Biochemist: How does a nanobody grip a site that mixes greasy side chains with acids, amides and exposed backbone, where any polar group it buries needs a new partner? The target is a thioredoxin-like fold domain-containing protein from Archaea.

Target sequence: MKIEVFHSDPPCKKCQKSSEIAKKVAEEFEDITVEDFGPNDGRFDELGIMMTPTTVIEEQILKQGGVPREEEVRKAIQKFKGD

Starting nanobody: QVQLQESGGGLVAAGGSLRLSCAASGNGSRKMPKGWYRQAPGKERELVASINLFENTLYADSVKGRFTISRDNAKNTVYLAMASLKPEDTAVYYCAANRARRSLALLTRPEDWDYWGQGTQVTVSS

Structural biologist: All the structures and binding outcomes here come from prediction, not measurement. Numbering runs sequentially along each chain, with no antibody scheme. The nanobody's CDR2 lies against target strand residues Q60 to L62 and helix residues A76 and F80. CDR1 also meets Q60 and F80, while CDR3 reaches target L47 and G48.

Biochemist: What does N56P do in the nanobody's CDR2?

Structural biologist: Computed binding goes down sharply. N56 hydrogen-bonds to the backbone of target I61 and L62, whereas the mutant has no reliable placement. Proline donates no hydrogen bonds and restricts the backbone, so it may distort this loop.

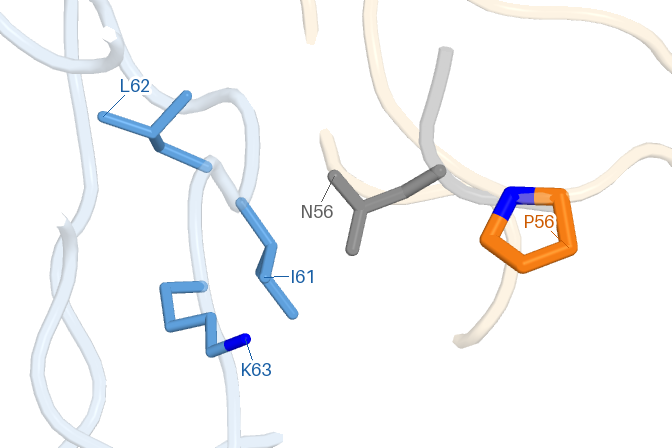
N56P near target I61, L62 and K63, with the old side chain gray, the new one orange and target residues blue. Each close-up shows one of several predicted models, with close polar atoms joined by dashes; the text counts only contacts that most of the models share.

Biochemist: And A100F with L106Y, both in CDR3?

Structural biologist: Predicted affinity falls. A100 only grazes target E59, and L106 rests on target L47 and G48. The aromatic rings may be too bulky, but the mutant's pose is too uncertain to tell.

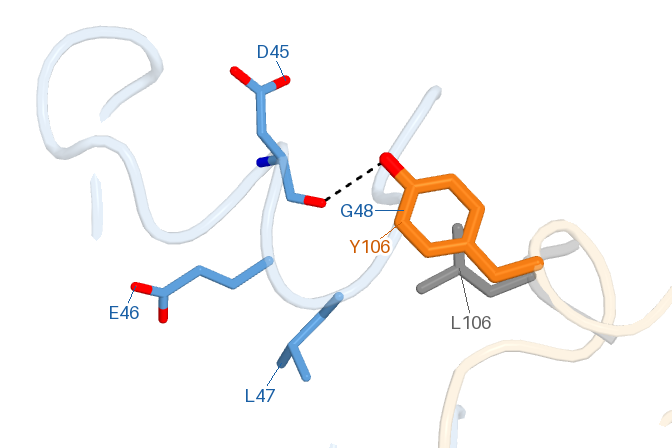
L106Y beside target D45, E46, L47 and G48.

Biochemist: What about N56I with L104W in CDR3?

Structural biologist: Predicted binding is improved, making this the current lead. I56 gives up the asparagine's hydrogen bonds and lies against target I61 and L62, a plausible hydrophobic match. W104 brushes target E59, where leucine had no stable contact, and binder R101 leaves Q60 and F80. Either substitution could be responsible.

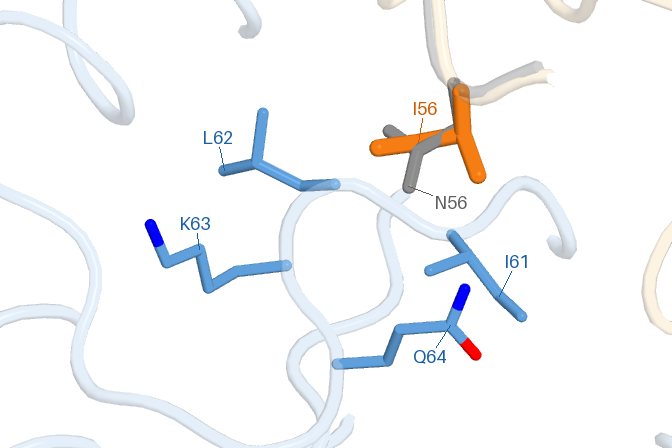
N56I alongside target I61, L62, K63 and Q64.

Biochemist: How does L53Y in CDR2 compare with that?

Structural biologist: Predicted affinity rises, so Y53 joins the current lead. Like leucine, it touches target K79 and F80 and bonds through its backbone to Q60. It adds hydrogen bonds to D83 and the K79 backbone, and binder K31 now engages D83 too. Tyrosine probably suits this helix end because its ring preserves packing while its hydroxyl reaches polar partners.

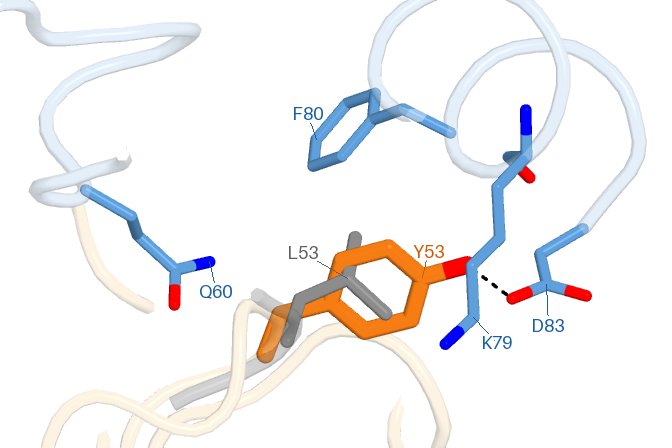
L53Y among target Q60, K79, F80 and D83.

Biochemist: Suppose K31T in CDR1 is paired with F54S in CDR2.

Structural biologist: The pair is predicted to diminish binding greatly, and no dependable complex emerges. In the current lead, K31 hydrogen-bonds to target Q60, F80 and D83, while F54 nestles among I57, Q60, L62, A76 and F80. Shortening either could undermine the interface.

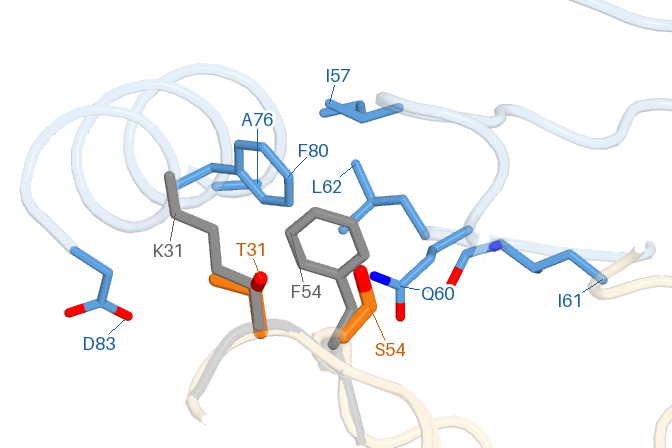
K31T and F54S laid onto the earlier design's pose, near target I57, Q60, L62, F80 and D83.

Biochemist: What happens with S103Y in CDR3?

Structural biologist: Computed binding goes down. Serine hydrogen-bonds to the backbone of target L47 and G48. Tyrosine leans on L47 and I61 but loses those bonds, suggesting that a small hydroxyl close to the backbone is worth more here than a ring.

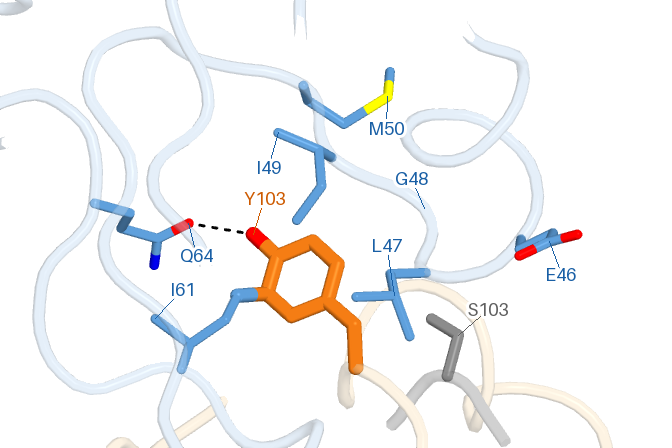
S103Y near target L47, G48 and I61.

Biochemist: And Y53L together with A105T in CDR3?

Structural biologist: Predicted binding is strongly reduced. T105 bonds to the backbone of target L47 and G48, which alanine merely skims, and touches I61. But L53 forfeits the hydrogen bonds to target K79 and D83, and binder K31 loses its bond to D83. That fits the earlier gain from tyrosine, though T105 may contribute.

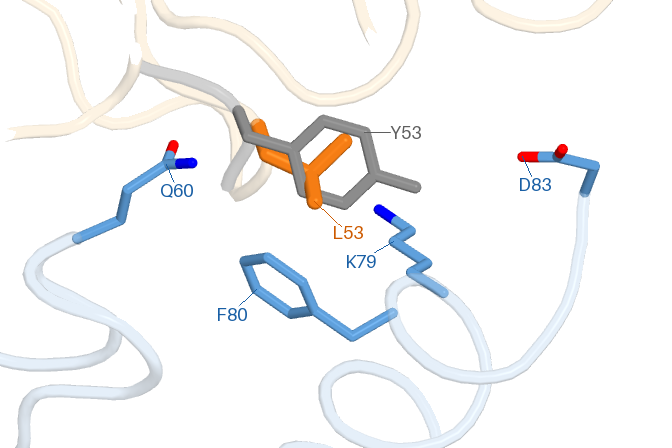
Y53L beside target Q60, K79, F80 and D83.

Biochemist: What comes of F54L with L106Y?

Structural biologist: Predicted affinity falls steeply. L54 keeps target L62, A76 and F80 but lets go of I57 and Q60, while Y106 shifts from G48 to M50. Binder W104 gains contact with E59 and Q60, yet S103 releases L47 and K31 loses its D83 bond. Leucine may underfill the ring's space, though both substitutions are suspects.

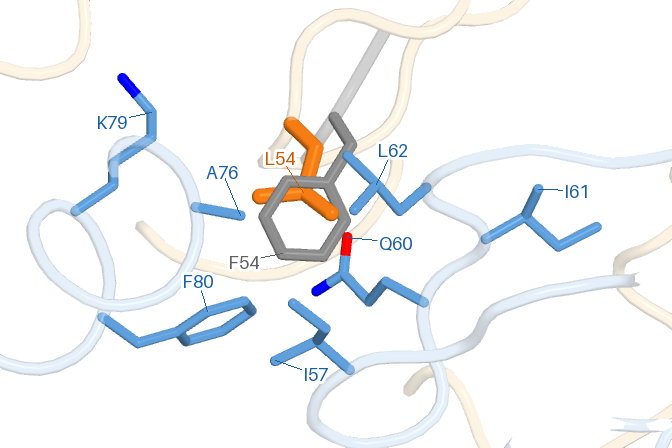
F54L amid target I57, Q60, L62, A76 and F80.

Biochemist: How about N52R in CDR2 with L106T?

Structural biologist: Computed binding drops a long way, leaving no trustworthy pose. N52 sits against target Q60 and hydrogen-bonds to the I61 backbone, and arginine may be too long for that spot. The pairing cannot separate this from replacing L106 beside target G48.

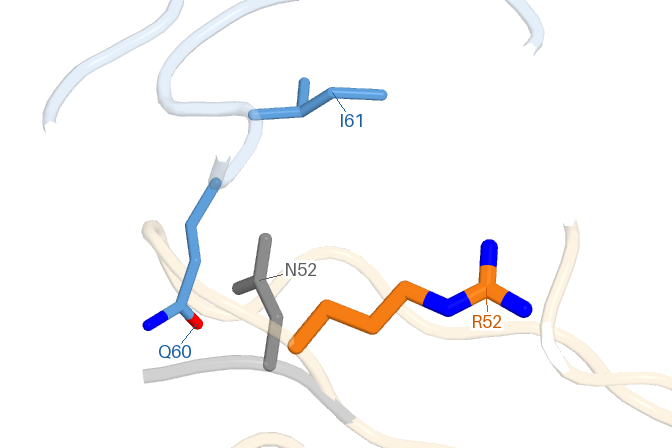
N52R laid onto the earlier design's pose, by target Q60 and I61.

Biochemist: And F54S alone?

Structural biologist: Predicted binding is severely reduced, and the nanobody's placement becomes uncertain. So this substitution suffices without K31T. Serine presumably cannot cover the hydrophobic surface of target I57, L62, A76 and F80 as phenylalanine does.

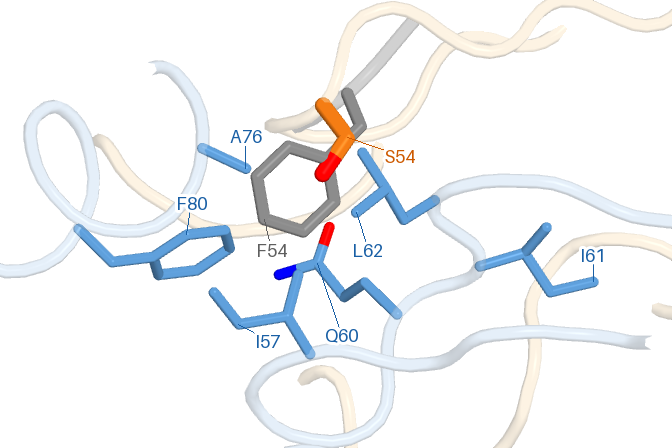
F54S facing target I57, Q60, L62, A76 and F80.

Biochemist: What if F54L comes with L106H?

Structural biologist: This is predicted to diminish binding substantially. H106 bonds to the target's G48 backbone and touches M50, and binder Y53 gains packing against Q60. However, L54 again misses target I57, and binder K31 loses F80 and its D83 bond. The shared F54L is a likely cause, although it is not isolated.

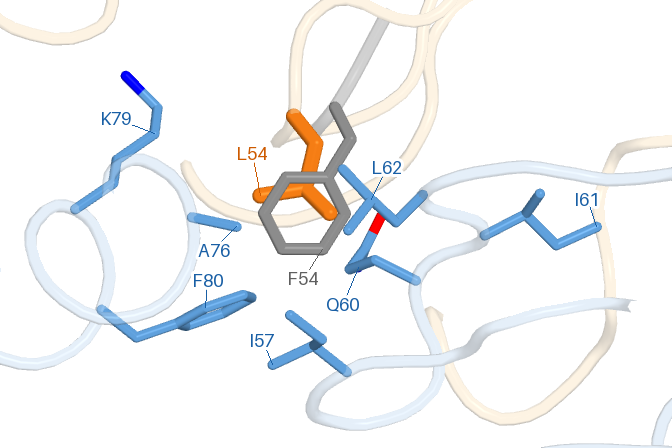
F54L near target I57, Q60, L62, A76 and F80.

Biochemist: What does I56W with L106T give?

Structural biologist: Predicted binding is essentially unchanged, and the current lead stays. W56 keeps target I61 but not L62, and T106 slips away from G48. Unless the effects cancel, both positions have some latitude, which points to N52R as the trouble in the earlier L106T mutant.

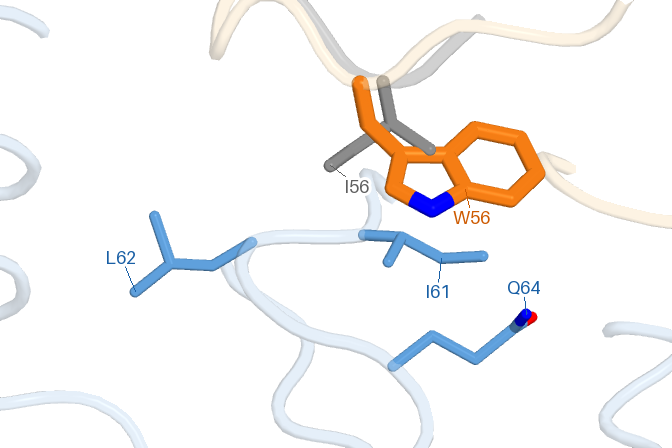
I56W beside target I61, L62 and Q64.

Biochemist: And K31A with N52S?

Structural biologist: Computed binding goes down heavily, with no convincing docked arrangement. Alanine lacks the lysine's reach toward target F80 and D83, and serine may fall short of the I61 backbone that N52 binds. Their shares cannot be separated.

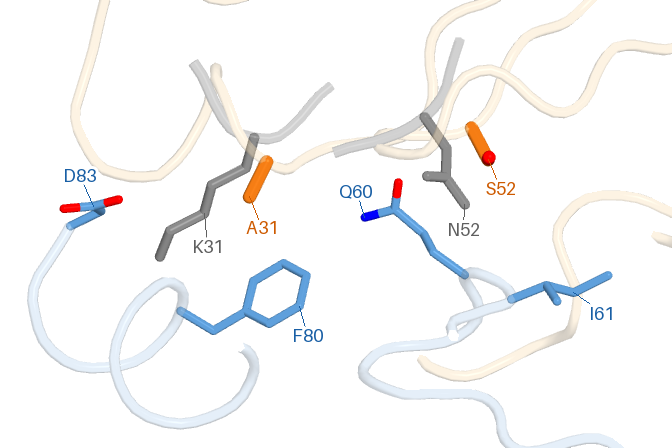
K31A and N52S near target Q60, I61, F80 and D83.

Biochemist: How does N52M with F54Y fare?

Structural biologist: Predicted affinity falls markedly, and the pose is unresolved. Methionine cannot reproduce the amide's hydrogen bond to target I61, while tyrosine would bring a hydroxyl into the greasy surroundings of F54. Either might be costly.

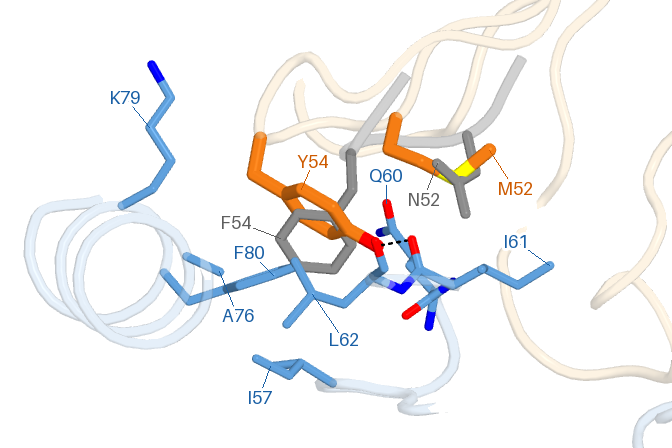
N52M and F54Y among target I57, Q60, I61, L62, A76 and F80.

Biochemist: What about K31Y with A105L?

Structural biologist: Predicted binding is much reduced. Tyrosine removes a flexible, positive side chain from the target's acidic D83, and leucine adds bulk where alanine just reaches L47 and G48. Without a credible complex, both explanations remain guesses.

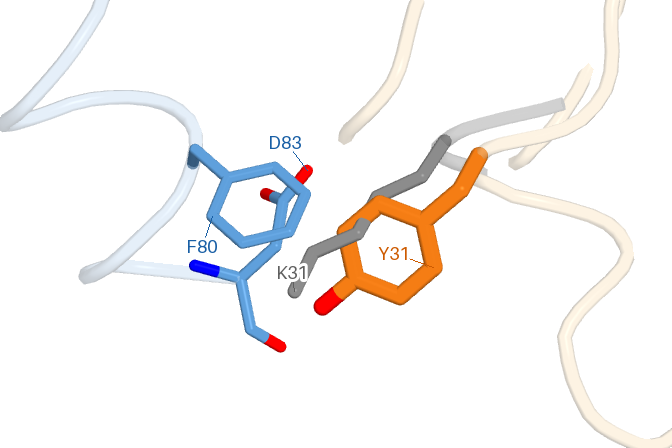
K31Y next to target F80 and D83.

Biochemist: And R30F with K31R, both in CDR1?

Structural biologist: Computed binding goes down by a wide margin. F30 touches target D83 as R30 does, but without the charge. R31 retains Q60 and F80 yet loses D83. Binder N52 also stops packing against Q60, though S103 gains contact with L47 and G48. A weaker hold on D83 may explain the result.

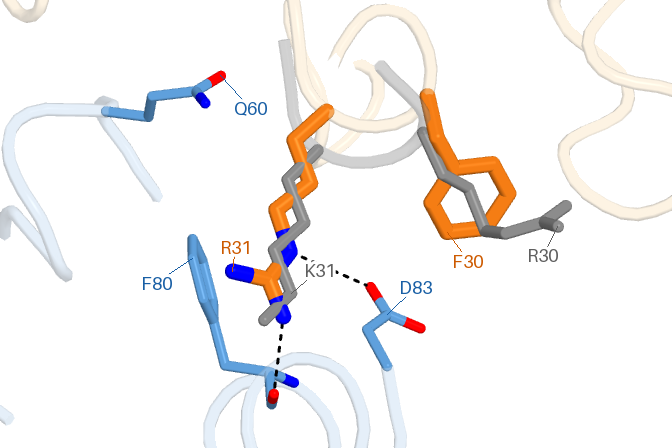
R30F and K31R near target Q60, F80 and D83.

Biochemist: What follows from E55Y in CDR2 with A105N?

Structural biologist: The pair is predicted to boost binding and becomes the current lead. The contacts do little to explain why. Y55 loses the glutamate's faint touch on target K79, N105 skims I61 as well as L47 and G48, and binder I56 leaves L62. Neither substitution can take sole credit.

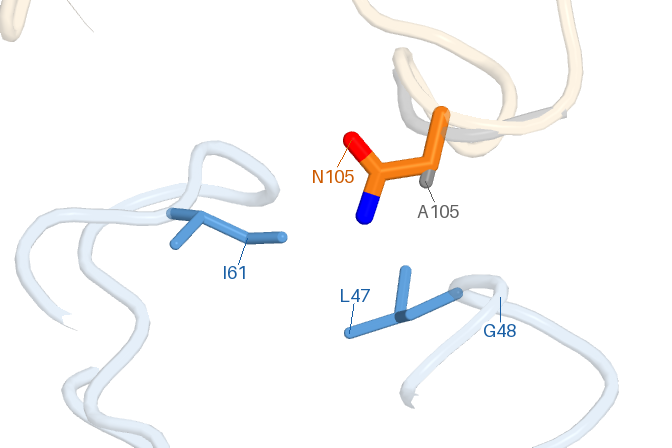
A105N near target L47, G48 and I61.

Biochemist: From there, what about F54I with N105Q?

Structural biologist: Predicted affinity falls sharply, and no pose is well supported. F54 by now also touches target I61, and branched isoleucine may fit poorly in place of a flat ring. Glutamine lengthens a side chain that hardly meets the target, and its part is unknown.

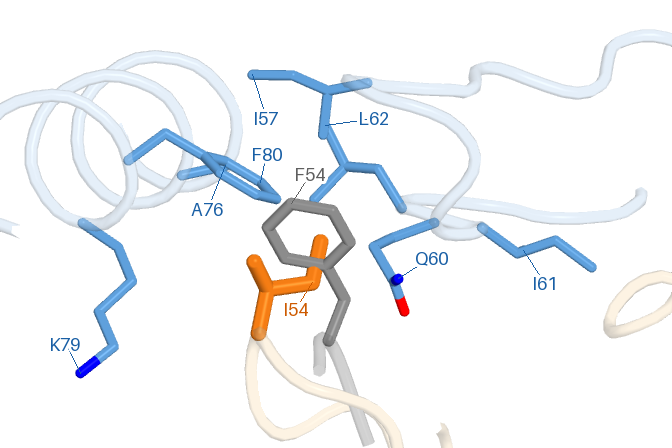
F54I among target I57, Q60, I61, L62, A76 and F80.

Biochemist: And R101S in CDR3?

Structural biologist: Computed binding stays about level, so the current lead is kept. R101 has no persistent target contact and serine only grazes E59, so this position apparently contributes little.

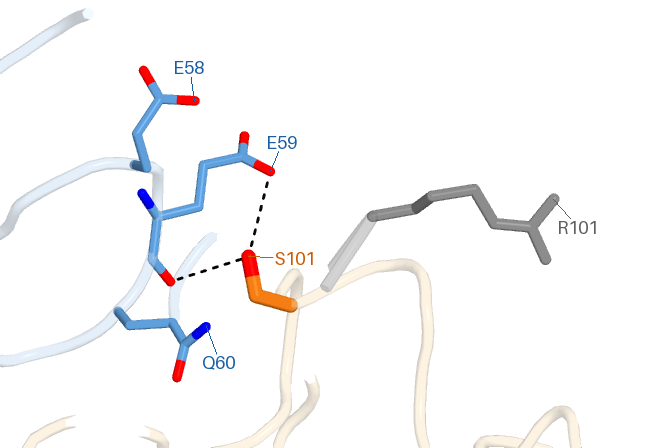
R101S near target E58, E59 and Q60, with the old binder laid onto the new pose.

Biochemist: Which design comes out best overall?

Structural biologist: The one carrying L53Y, E55Y, N56I, L104W and A105N. Its predicted binding is far better than the starting nanobody's, and its interface is modelled with confidence.

Final nanobody: QVQLQESGGGLVAAGGSLRLSCAASGNGSRKMPKGWYRQAPGKERELVASINYFYITLYADSVKGRFTISRDNAKNTVYLAMASLKPEDTAVYYCAANRARRSWNLLTRPEDWDYWGQGTQVTVSS

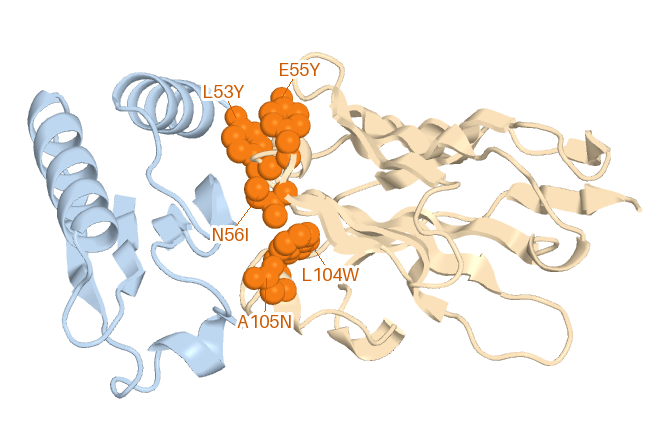
The whole final complex, target pale blue and binder pale orange, with side chains that differ from the start as orange spheres.

Biochemist: So what does this target want from a binder?

Structural biologist: The predictions favor a hydrophobic center bordered by well-placed hydrogen bonds. On the binder, that means phenylalanine at 54 against target I57, L62, A76 and F80, tyrosine at 53 reaching K79 and D83, and a small hydroxyl at 103 for the L47 backbone. They also support keeping binder K31 by F80 and D83 and N52 by the I61 backbone, though those positions change only in paired substitutions. A hydrophobic residue at 56 sits comfortably on target I61, and 101 appears tolerant.

They disfavor proline at 56, tyrosine at 103, serine and probably aliphatic side chains at 54, and new peripheral contacts that come at the expense of the hold on target Q60, F80 and D83.